Client: The target is a type 12 methyltransferase from Terriglobia, possibly just one domain of it.

Target sequence: MSRDLTPSPLLVQVADLLPPGRALDLACGTGRNARYLAALGWQVTAVDSDPFAIAALHAASPSVDVRIADLERHEFAIEPAAYDLICDFYYLQRDLFPEIRNGIRPGGLFAGTILLTGSYALESGELRTLFAGWKILYYSESPDPSHLRPSASILARHA

Starting minibinder, 81 residues: SMPDRLLAVMPQMTPAAKARFRALFREFARGDPRTRAGRDAFVQRLLRELPDYFRPGGLNEQIVRRLAEKHAERVRRAAAQ

Predicted structure:
């Protein structure tokens, strides 16, 4: 059991920007981010297709509304204007972004990090353009500073 | 093994319930895991025999259906080699 349960650093910044509300954690894995948000008082829905990950998250944080669904098969629908925060960390599905944007209420946030190299990667600048017209509170494309792969990170507010 | 990995994260089950779950999974794995009917039969036995842990439409039913699907995929991959 060596899985890292440290929340994404970008997500820690959200606590300074938005009071707890409804959050969605897409491709949540064992729920490092979902668990963090739940501990802060967020009402969290967390989605992943891996039954082992979902079972682990449910046991650790019973308050999280876990869902077993394959996002690539569209087994989970993101309800329009339902969320104050949607998270997407290290999961790329381009056709999901319109639904993500529609799911975040006005004044709500998107927080995410997606790789820029490898088989499932965005192009440089692409993540920023996916949120064109939103207020960009943070955007960075970091080189791999040690053991991390090049990635794009964004924190965007729905105007 | 797949059932053991799942049971490690479901601590609320008694040792007897875990043992029964493993036995039912072994029967499923020896039968027709690649067919929908085989997977459905496995789930129906869990609902019937372990109702304290598996409720119709509940989370645990959904988890074990996905577990059975992952096992079927492993069997298909092994057969294709």
């Amino acid at each position: 059991m060596s899985r890292d349960l440290t929340p994404s650093p970008l997500l820690v910044q959200v606590a300074d920007l938005l009071p707890p509300g409804r959050a969605l954690d897409l491709a949540c894995g064992t729920g490092r981010n979902a668990r963090y948000l739940a501990a802060l008082g967020w009402q969290v829905t967390a989605v992943d297709s891996d039954p082992f990950a979902i079972a682990a998250l449910h046991a650790a944080s019973p308050s999280v509304d876990v869902r077993i669904a394959d996002l690539e098969r569209h087994e989970f629908a993101i309800e329009p204007a339902a969320y104050d925060l949607i998270c997407d960390f290290y999961y790329l599905q381009r056709d999901l972004f319109p639904e993500i944007r529609n799911g975040i209420r006005p004044g709500g946030l998107f927080a995410g990090t997606i790789l820029l190299t490898g088989s499932y990667a965005l192009e440089s600048g692409e993540l920023r353009t996916l949120f064109a017209g939103w207020k960009i509170l943070y955007y960075s494309e970091s080189p791999d500073p040690s053991h991390l792969r090049p990635s794009a990170s964004i924190l965007a507010r729905h105007a | 093994s797949m059932p053991d990995r799942l049971l490690a994260v479901m601590p609320q089950m008694t040792p007897a319930a875990k043992a029964r779950f493993r036995a039912l999974f072994r029967e499923f794995a020896r039968g027709d895991p690649r067919t929908r009917a085989g997977r459905d039969a496995f789930v129906q036995r869990l609902l019937r025999e372990l109702p304290d842990y598996f409720r119709p439409g509940g989370l645990n039913e959904q988890i074990v259906r996905r577990l059975a699907e992952k096992h079927a995929e492993r069997v298909r991959r092994a057969a294709a080699q």

Where does the binder sit?

Consultant: On a short target helix running from P51 to A59, and the strand beside it. Binder residues M2, R5 and L6 in helix 1, with L67 and K70 in helix 4, gather around target F52. Binder V9, L59 and I63 lie further along the target helix, while binder R66 reaches target I68 and E75. These structures and all binding effects are computed, not measured, and may be mistaken.

Client: Would you expect the binder edits L6G and L67R to help it engage the target?

Consultant: No, they should hinder engagement severely. Both leucines rest against target F52, and the variant has no reliable pose. Glycine removes a side chain and arginine brings charge to a nonpolar patch, so either could be responsible.

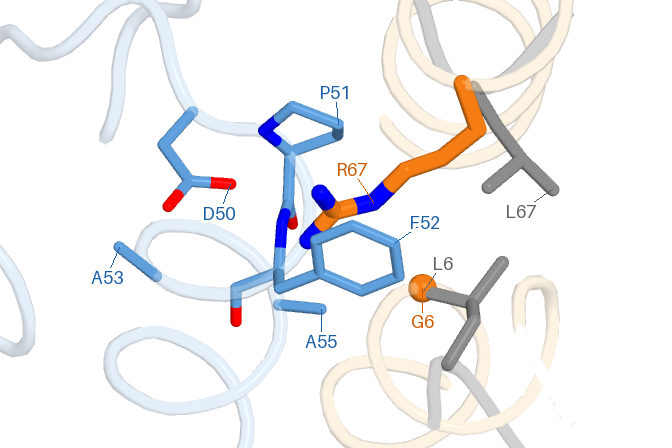
L6G and L67R, overlaid on the earlier pose near target P51, F52 and A55, with old side chains gray, new ones orange and target residues blue. These views use one predicted model apiece and draw its polar contacts as dashes; only those that persist from model to model count as bonds in the text.

Client: Would L59Y disrupt binding?

Consultant: Yes, predicted binding is badly disrupted. Binder L59, in helix 4, lies against target H58 and V66; with tyrosine, no clear placement emerges. The ring may be too bulky there.

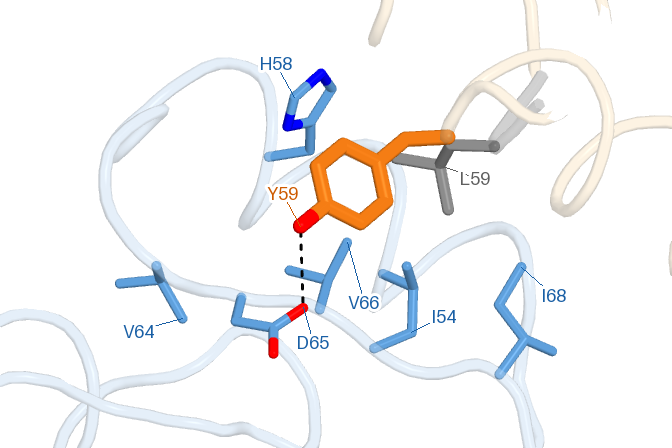
L59Y beside target I54, H58 and V66.

Client: Is binding preserved in the H71Y variant?

Consultant: Preserved and improved, by prediction, so this becomes the running best. Neither histidine nor tyrosine at this helix 4 position keeps a steady hold on the target, so the contacts don't explain the gain.

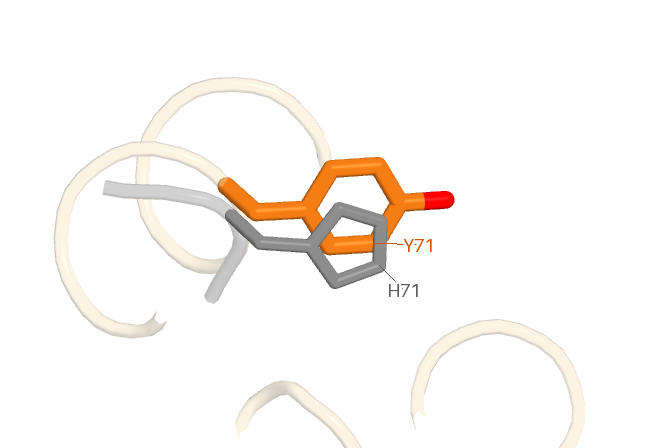
H71Y, with no target residue near enough to draw.

Client: Claim: adding L6M and R66L makes a better binder than the running best. Agree or disagree?

Consultant: Disagree; it is predicted to bind far worse, with no dependable pose. Binder L6 normally meets target F52, while binder R66 lies along target P51 and I68 and forms a salt bridge with E75. Leucine cannot supply that charge pair, though the methionine may also contribute to the loss.

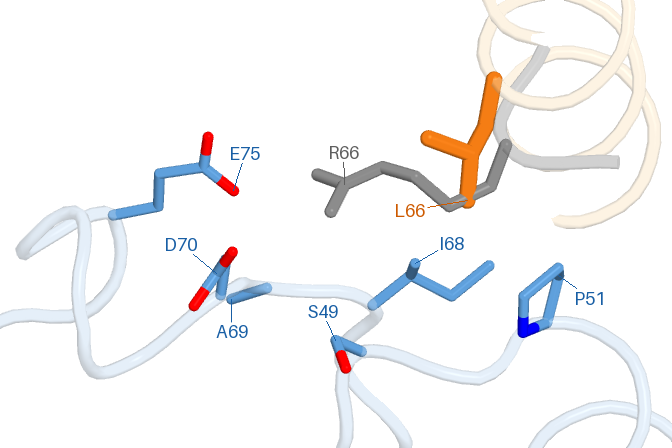
R66L among target P51, I68 and E75.

Client: Are Q62Y and R66L expected to increase affinity?

Consultant: No; a large decrease is expected. In the running best, Q62 and R66 in helix 4 both touch target I68, but this variant cannot be placed with confidence. Both variants containing R66L fare badly, which suggests the arginine matters, although neither isolates it.

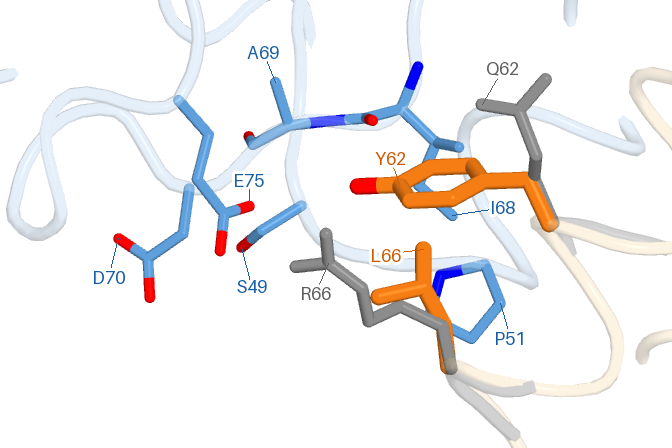
Q62Y and R66L, overlaid on the earlier pose near target P51, I68 and E75.

Client: Would you expect R5L with P11I to help engagement?

Consultant: No, the pair should greatly hinder it. Binder R5 leans on target F52, and binder P11, in a loop, only grazes target A59. No convincing pose remains. Losing arginine's reach or proline's backbone constraint could each matter.

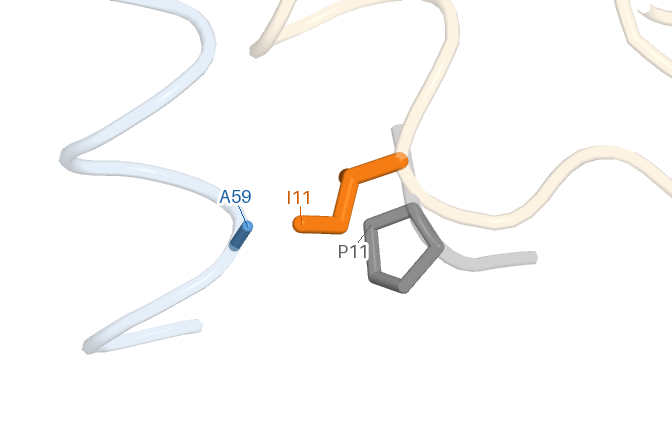
P11I, overlaid on the earlier pose near target A59.

Client: Would L6K with L59A disrupt binding?

Consultant: Yes, modelled binding weakens. The binder takes a different pose, where neither new residue stays in touch with the target. The leucines cover target F52 at one end of the site and H58 and V66 at the other, so the pair probably removes two nonpolar anchors.

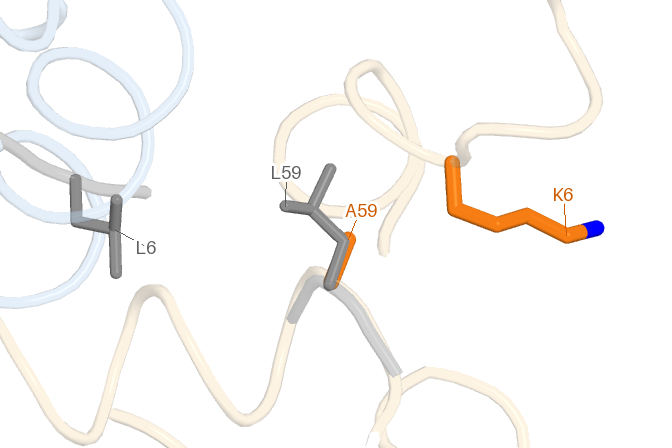
L6K and L59A, with the old binder overlaid on the new pose and no target residue near enough to draw.

Client: Is binding preserved with V9N and L67F?

Consultant: It is predicted to improve, and both edits join H71Y in the running best. Binder N9, in helix 1, keeps valine's contacts with target A55 and A56. Binder F67 retains target F52 and also reaches P51. Aromatic rings often sit well against proline and phenylalanine, a plausible reason, but the credit cannot be split between the edits.

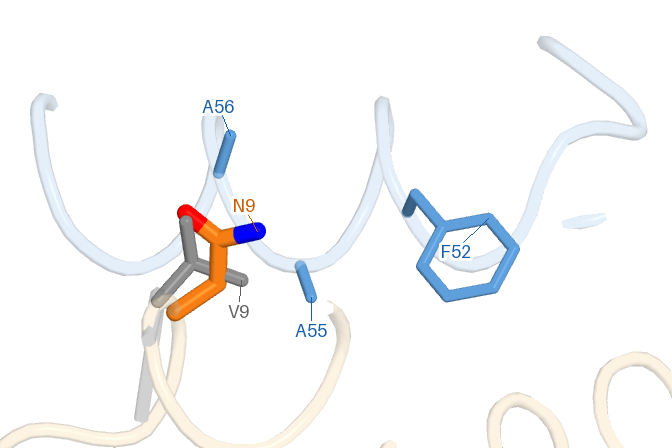
V9N beside target F52, A55 and A56.

Client: Claim: the variant with L59K and R66H beats the running best. Agree or disagree?

Consultant: Disagree; computed binding is much worse. Binder K59 keeps target H58 and V66, adding a salt bridge to target D65 and a hydrogen bond to the V66 backbone, but it sits near the like charge of target R67. Binder H66 keeps target P51 and I68 but loses the E75 bridge. Binder I63 gains target H58 and I68, while it and binder F67 both leave target P51. The new contacts apparently fail to offset the repulsion and losses.

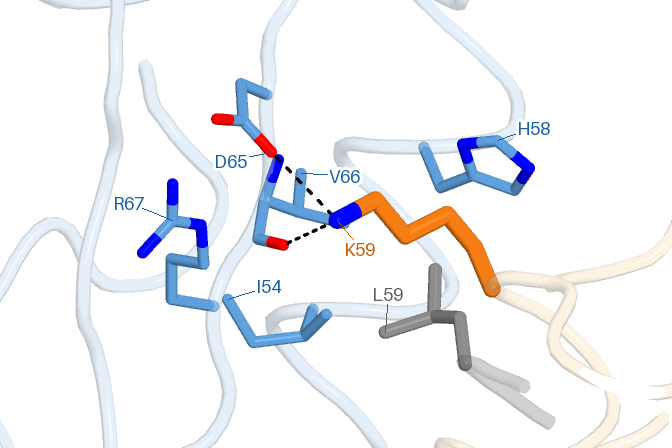
L59K among target H58, D65, V66 and R67.

Client: Are A8S and N60Y expected to increase affinity?

Consultant: Yes, an increase is expected, and both carry forward into the running best. Binder position 8, in helix 1, has no lasting target contact before or after. In helix 4, Y60 now rests on target H58, whereas asparagine has no regular partner. That added ring contact is a likely contributor, though serine's share is unknown.

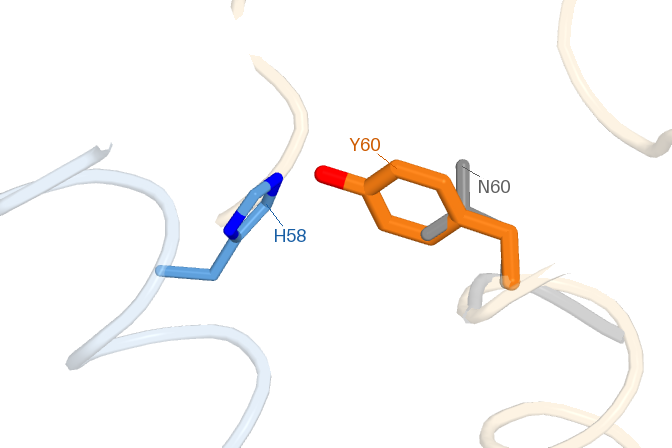
N60Y beside target H58.

Client: Would you expect Q62R with I63V to help engagement?

Consultant: No, they should hinder it. Binder R62 touches target I68 just as glutamine does. Binder I63, in helix 4, spans target P51, I54 and A55, but valine, one carbon smaller, reaches only P51. Looser packing may account for the decline.

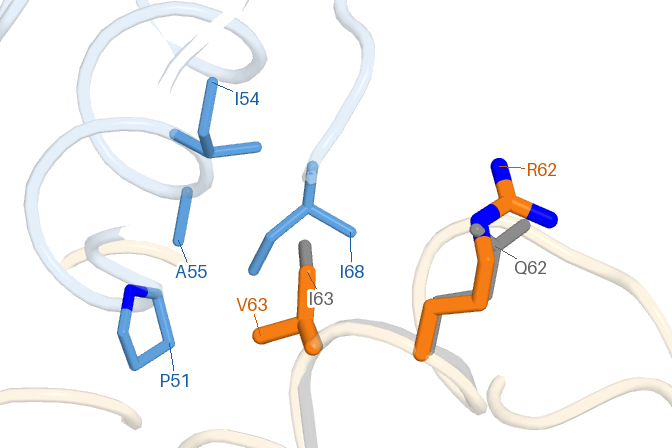
Q62R and I63V near target P51, I54, A55 and I68.

Client: Would I63V with K70T disrupt binding?

Consultant: Yes, predicted binding falls. Valine again loses target I54 and A55, and threonine only brushes target P51 and F52, which lysine's long chain lies against. Two losses involving I63V point toward isoleucine's extra reach, although each includes another edit.

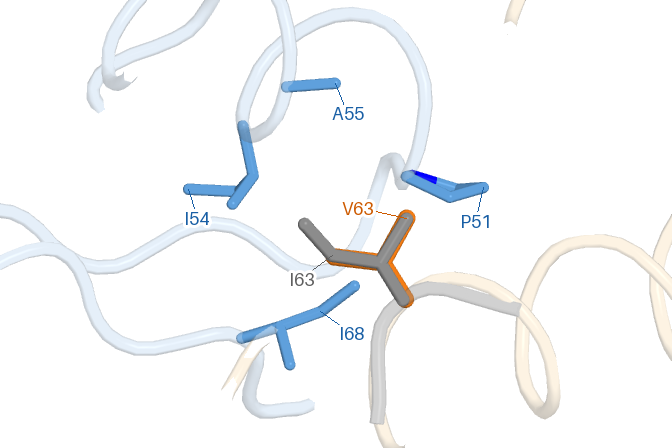
I63V facing target P51, I54 and A55.

Client: Is binding preserved in the Y60F variant?

Consultant: Yes, it is essentially preserved in the prediction, and the running best keeps Y60. Either ring rests on target H58, so the tyrosine hydroxyl seems dispensable.

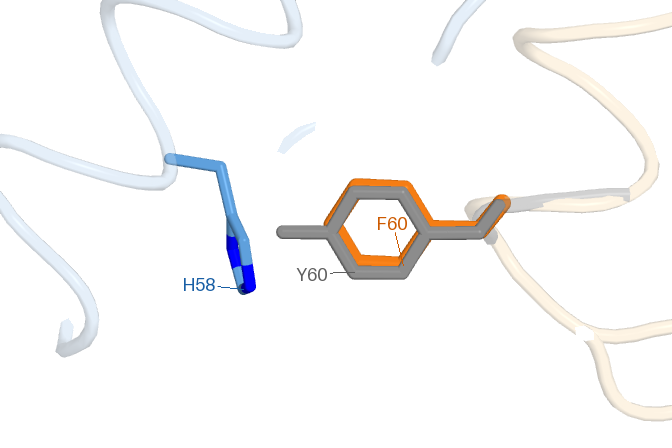
Y60F beside target H58.

Client: Claim: M2L with L6F makes a better binder than the running best. Agree or disagree?

Consultant: Disagree; it is expected to bind far worse. Binder L2 maintains methionine's contact with target F52, but binder F6 scarcely meets that ring, which L6 sits against. A larger hydrophobic side chain need not pack better, and shape may be the problem here, though M2L could contribute.

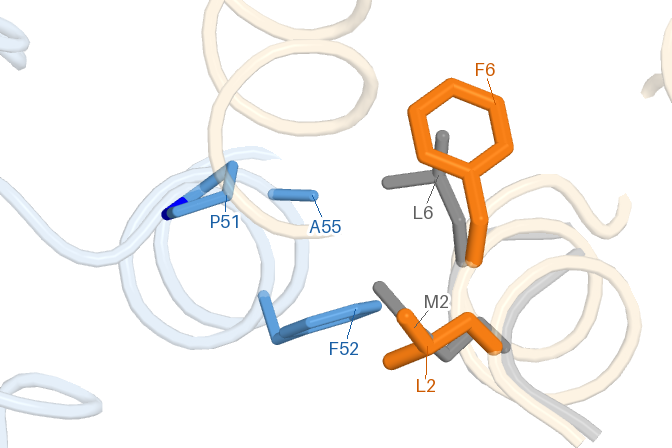
M2L and L6F around target P51, F52 and A55.

Client: Are L6Y and Y60I expected to increase affinity?

Consultant: No; a steep decrease is expected, and the pose becomes uncertain. A bulky ring replaces the leucine on target F52, while a branched chain replaces the ring on target H58. Either could spoil the fit.

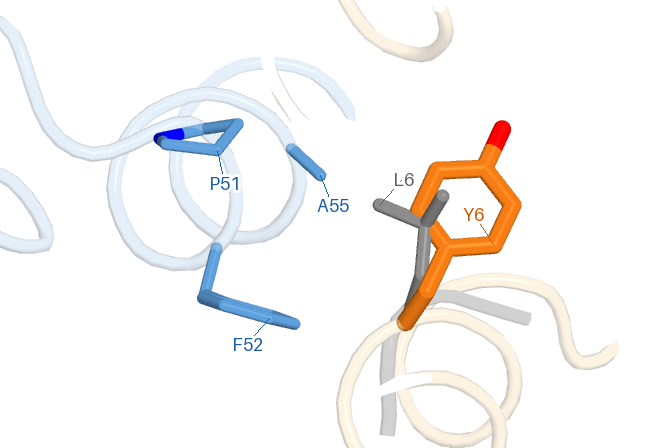
L6Y near target P51, F52 and A55.

Client: Would you expect R5F to help engagement?

Consultant: No, it should hinder engagement. Both side chains lie against target F52, so the contacts leave the loss unexplained. Arginine may suit this position because its flat, charged end can interact with an aromatic ring while tolerating water.

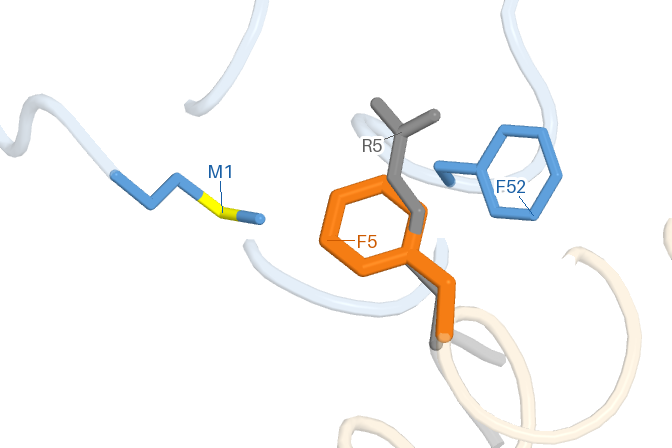
R5F near target M1 and F52.

Client: Would L59V disrupt binding?

Consultant: No, predicted binding looks undisturbed, and L59 stays in the running best. Valine still meets target H58 and V66, although binder K70 loses touch with target F52. A smaller aliphatic side chain seems adequate here, in contrast to tyrosine.

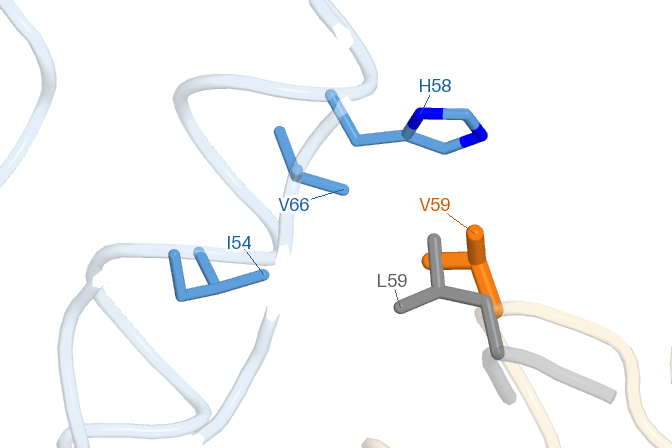
L59V beside target I54, H58 and V66.

Client: Is binding preserved with M2W and I63W?

Consultant: No, modelled binding is sharply reduced, with no trustworthy pose. Binder M2 normally touches target F52, and binder I63 fits against target P51, I54 and A55. Tryptophan may overcrowd either spot, and the two effects cannot be separated.

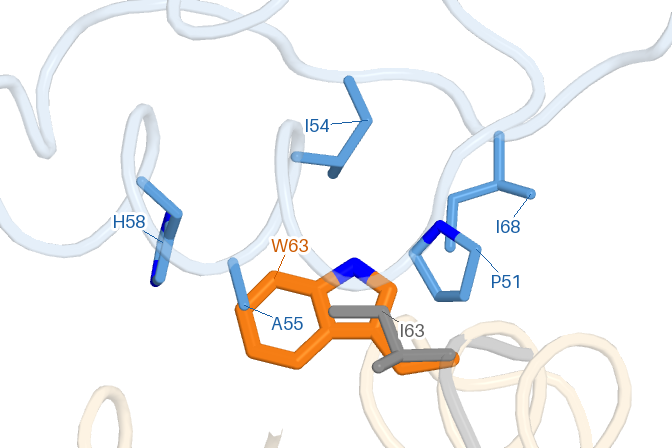
I63W among target P51, I54, A55, H58 and I68.

Client: Claim: the L6R variant is a better binder than the running best. Agree or disagree?

Consultant: Disagree; it is predicted to bind far worse. Replacing the leucine against target F52 is enough by itself to leave no reliable pose. A long, charged side chain probably cannot fit into that nonpolar cluster. Every other variant that changes L6 also loses ground, consistent with a need for leucine's shape as well as its hydrophobicity.

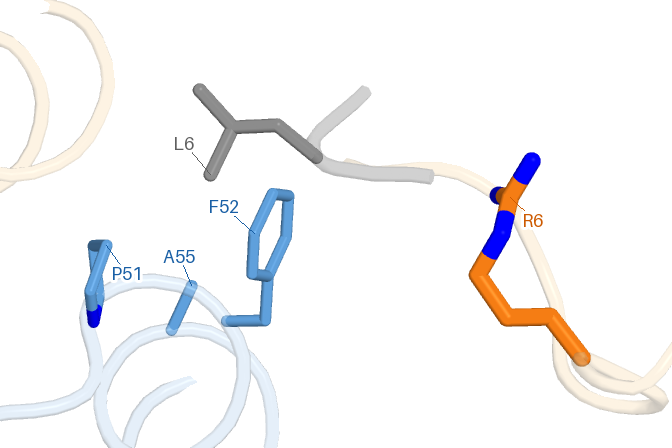
L6R, overlaid on the earlier pose near target P51, F52 and A55.

Client: Which design is best overall?

Consultant: The one carrying A8S, V9N, N60Y, L67F and H71Y. Its predicted binding is far better than the starting design's, and its interface is modelled with confidence.

Final sequence: SMPDRLLSNMPQMTPAAKARFRALFREFARGDPRTRAGRDAFVQRLLRELPDYFRPGGLYEQIVRRFAEKYAERVRRAAAQ

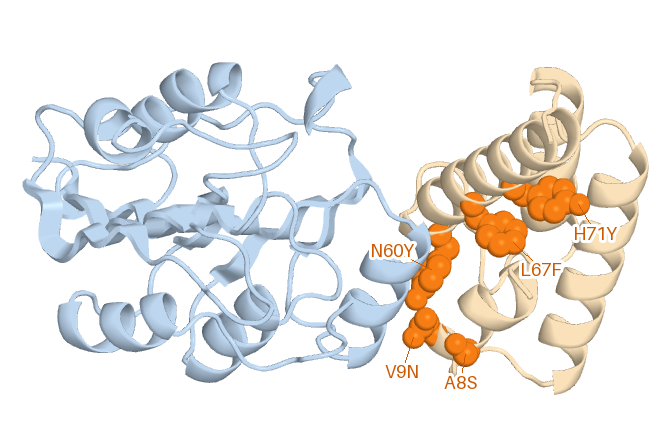
The final complex, with the target pale blue, the binder pale orange and side chains that differ from the start as orange spheres.

Client: So what does this target want from a binder?

Consultant: The predictions favor close, mostly nonpolar packing around target P51 and F52. On binder helix 1, that means leucine at 6 and arginine at 5, supported by M2, with N9 against target A55 and A56. On helix 4, they favor F67 and K70 over target P51 and F52, isoleucine at 63 to reach target I54 and A55, and arginine at 66 to pair with target E75. Target H58 suits a modest aliphatic residue at binder position 59, leucine or valine, and a ring at 60, tyrosine or phenylalanine. Binder Y71 is favored too, without a clear contact to explain it.

They disfavor arginine at binder position 6, phenylalanine at 5 and tyrosine at 59. With less certainty, because the evidence comes from paired edits, they also argue against other replacements of binder L6, shrinking or enlarging I63, putting a positive charge at 59, and giving up the salt bridge from R66.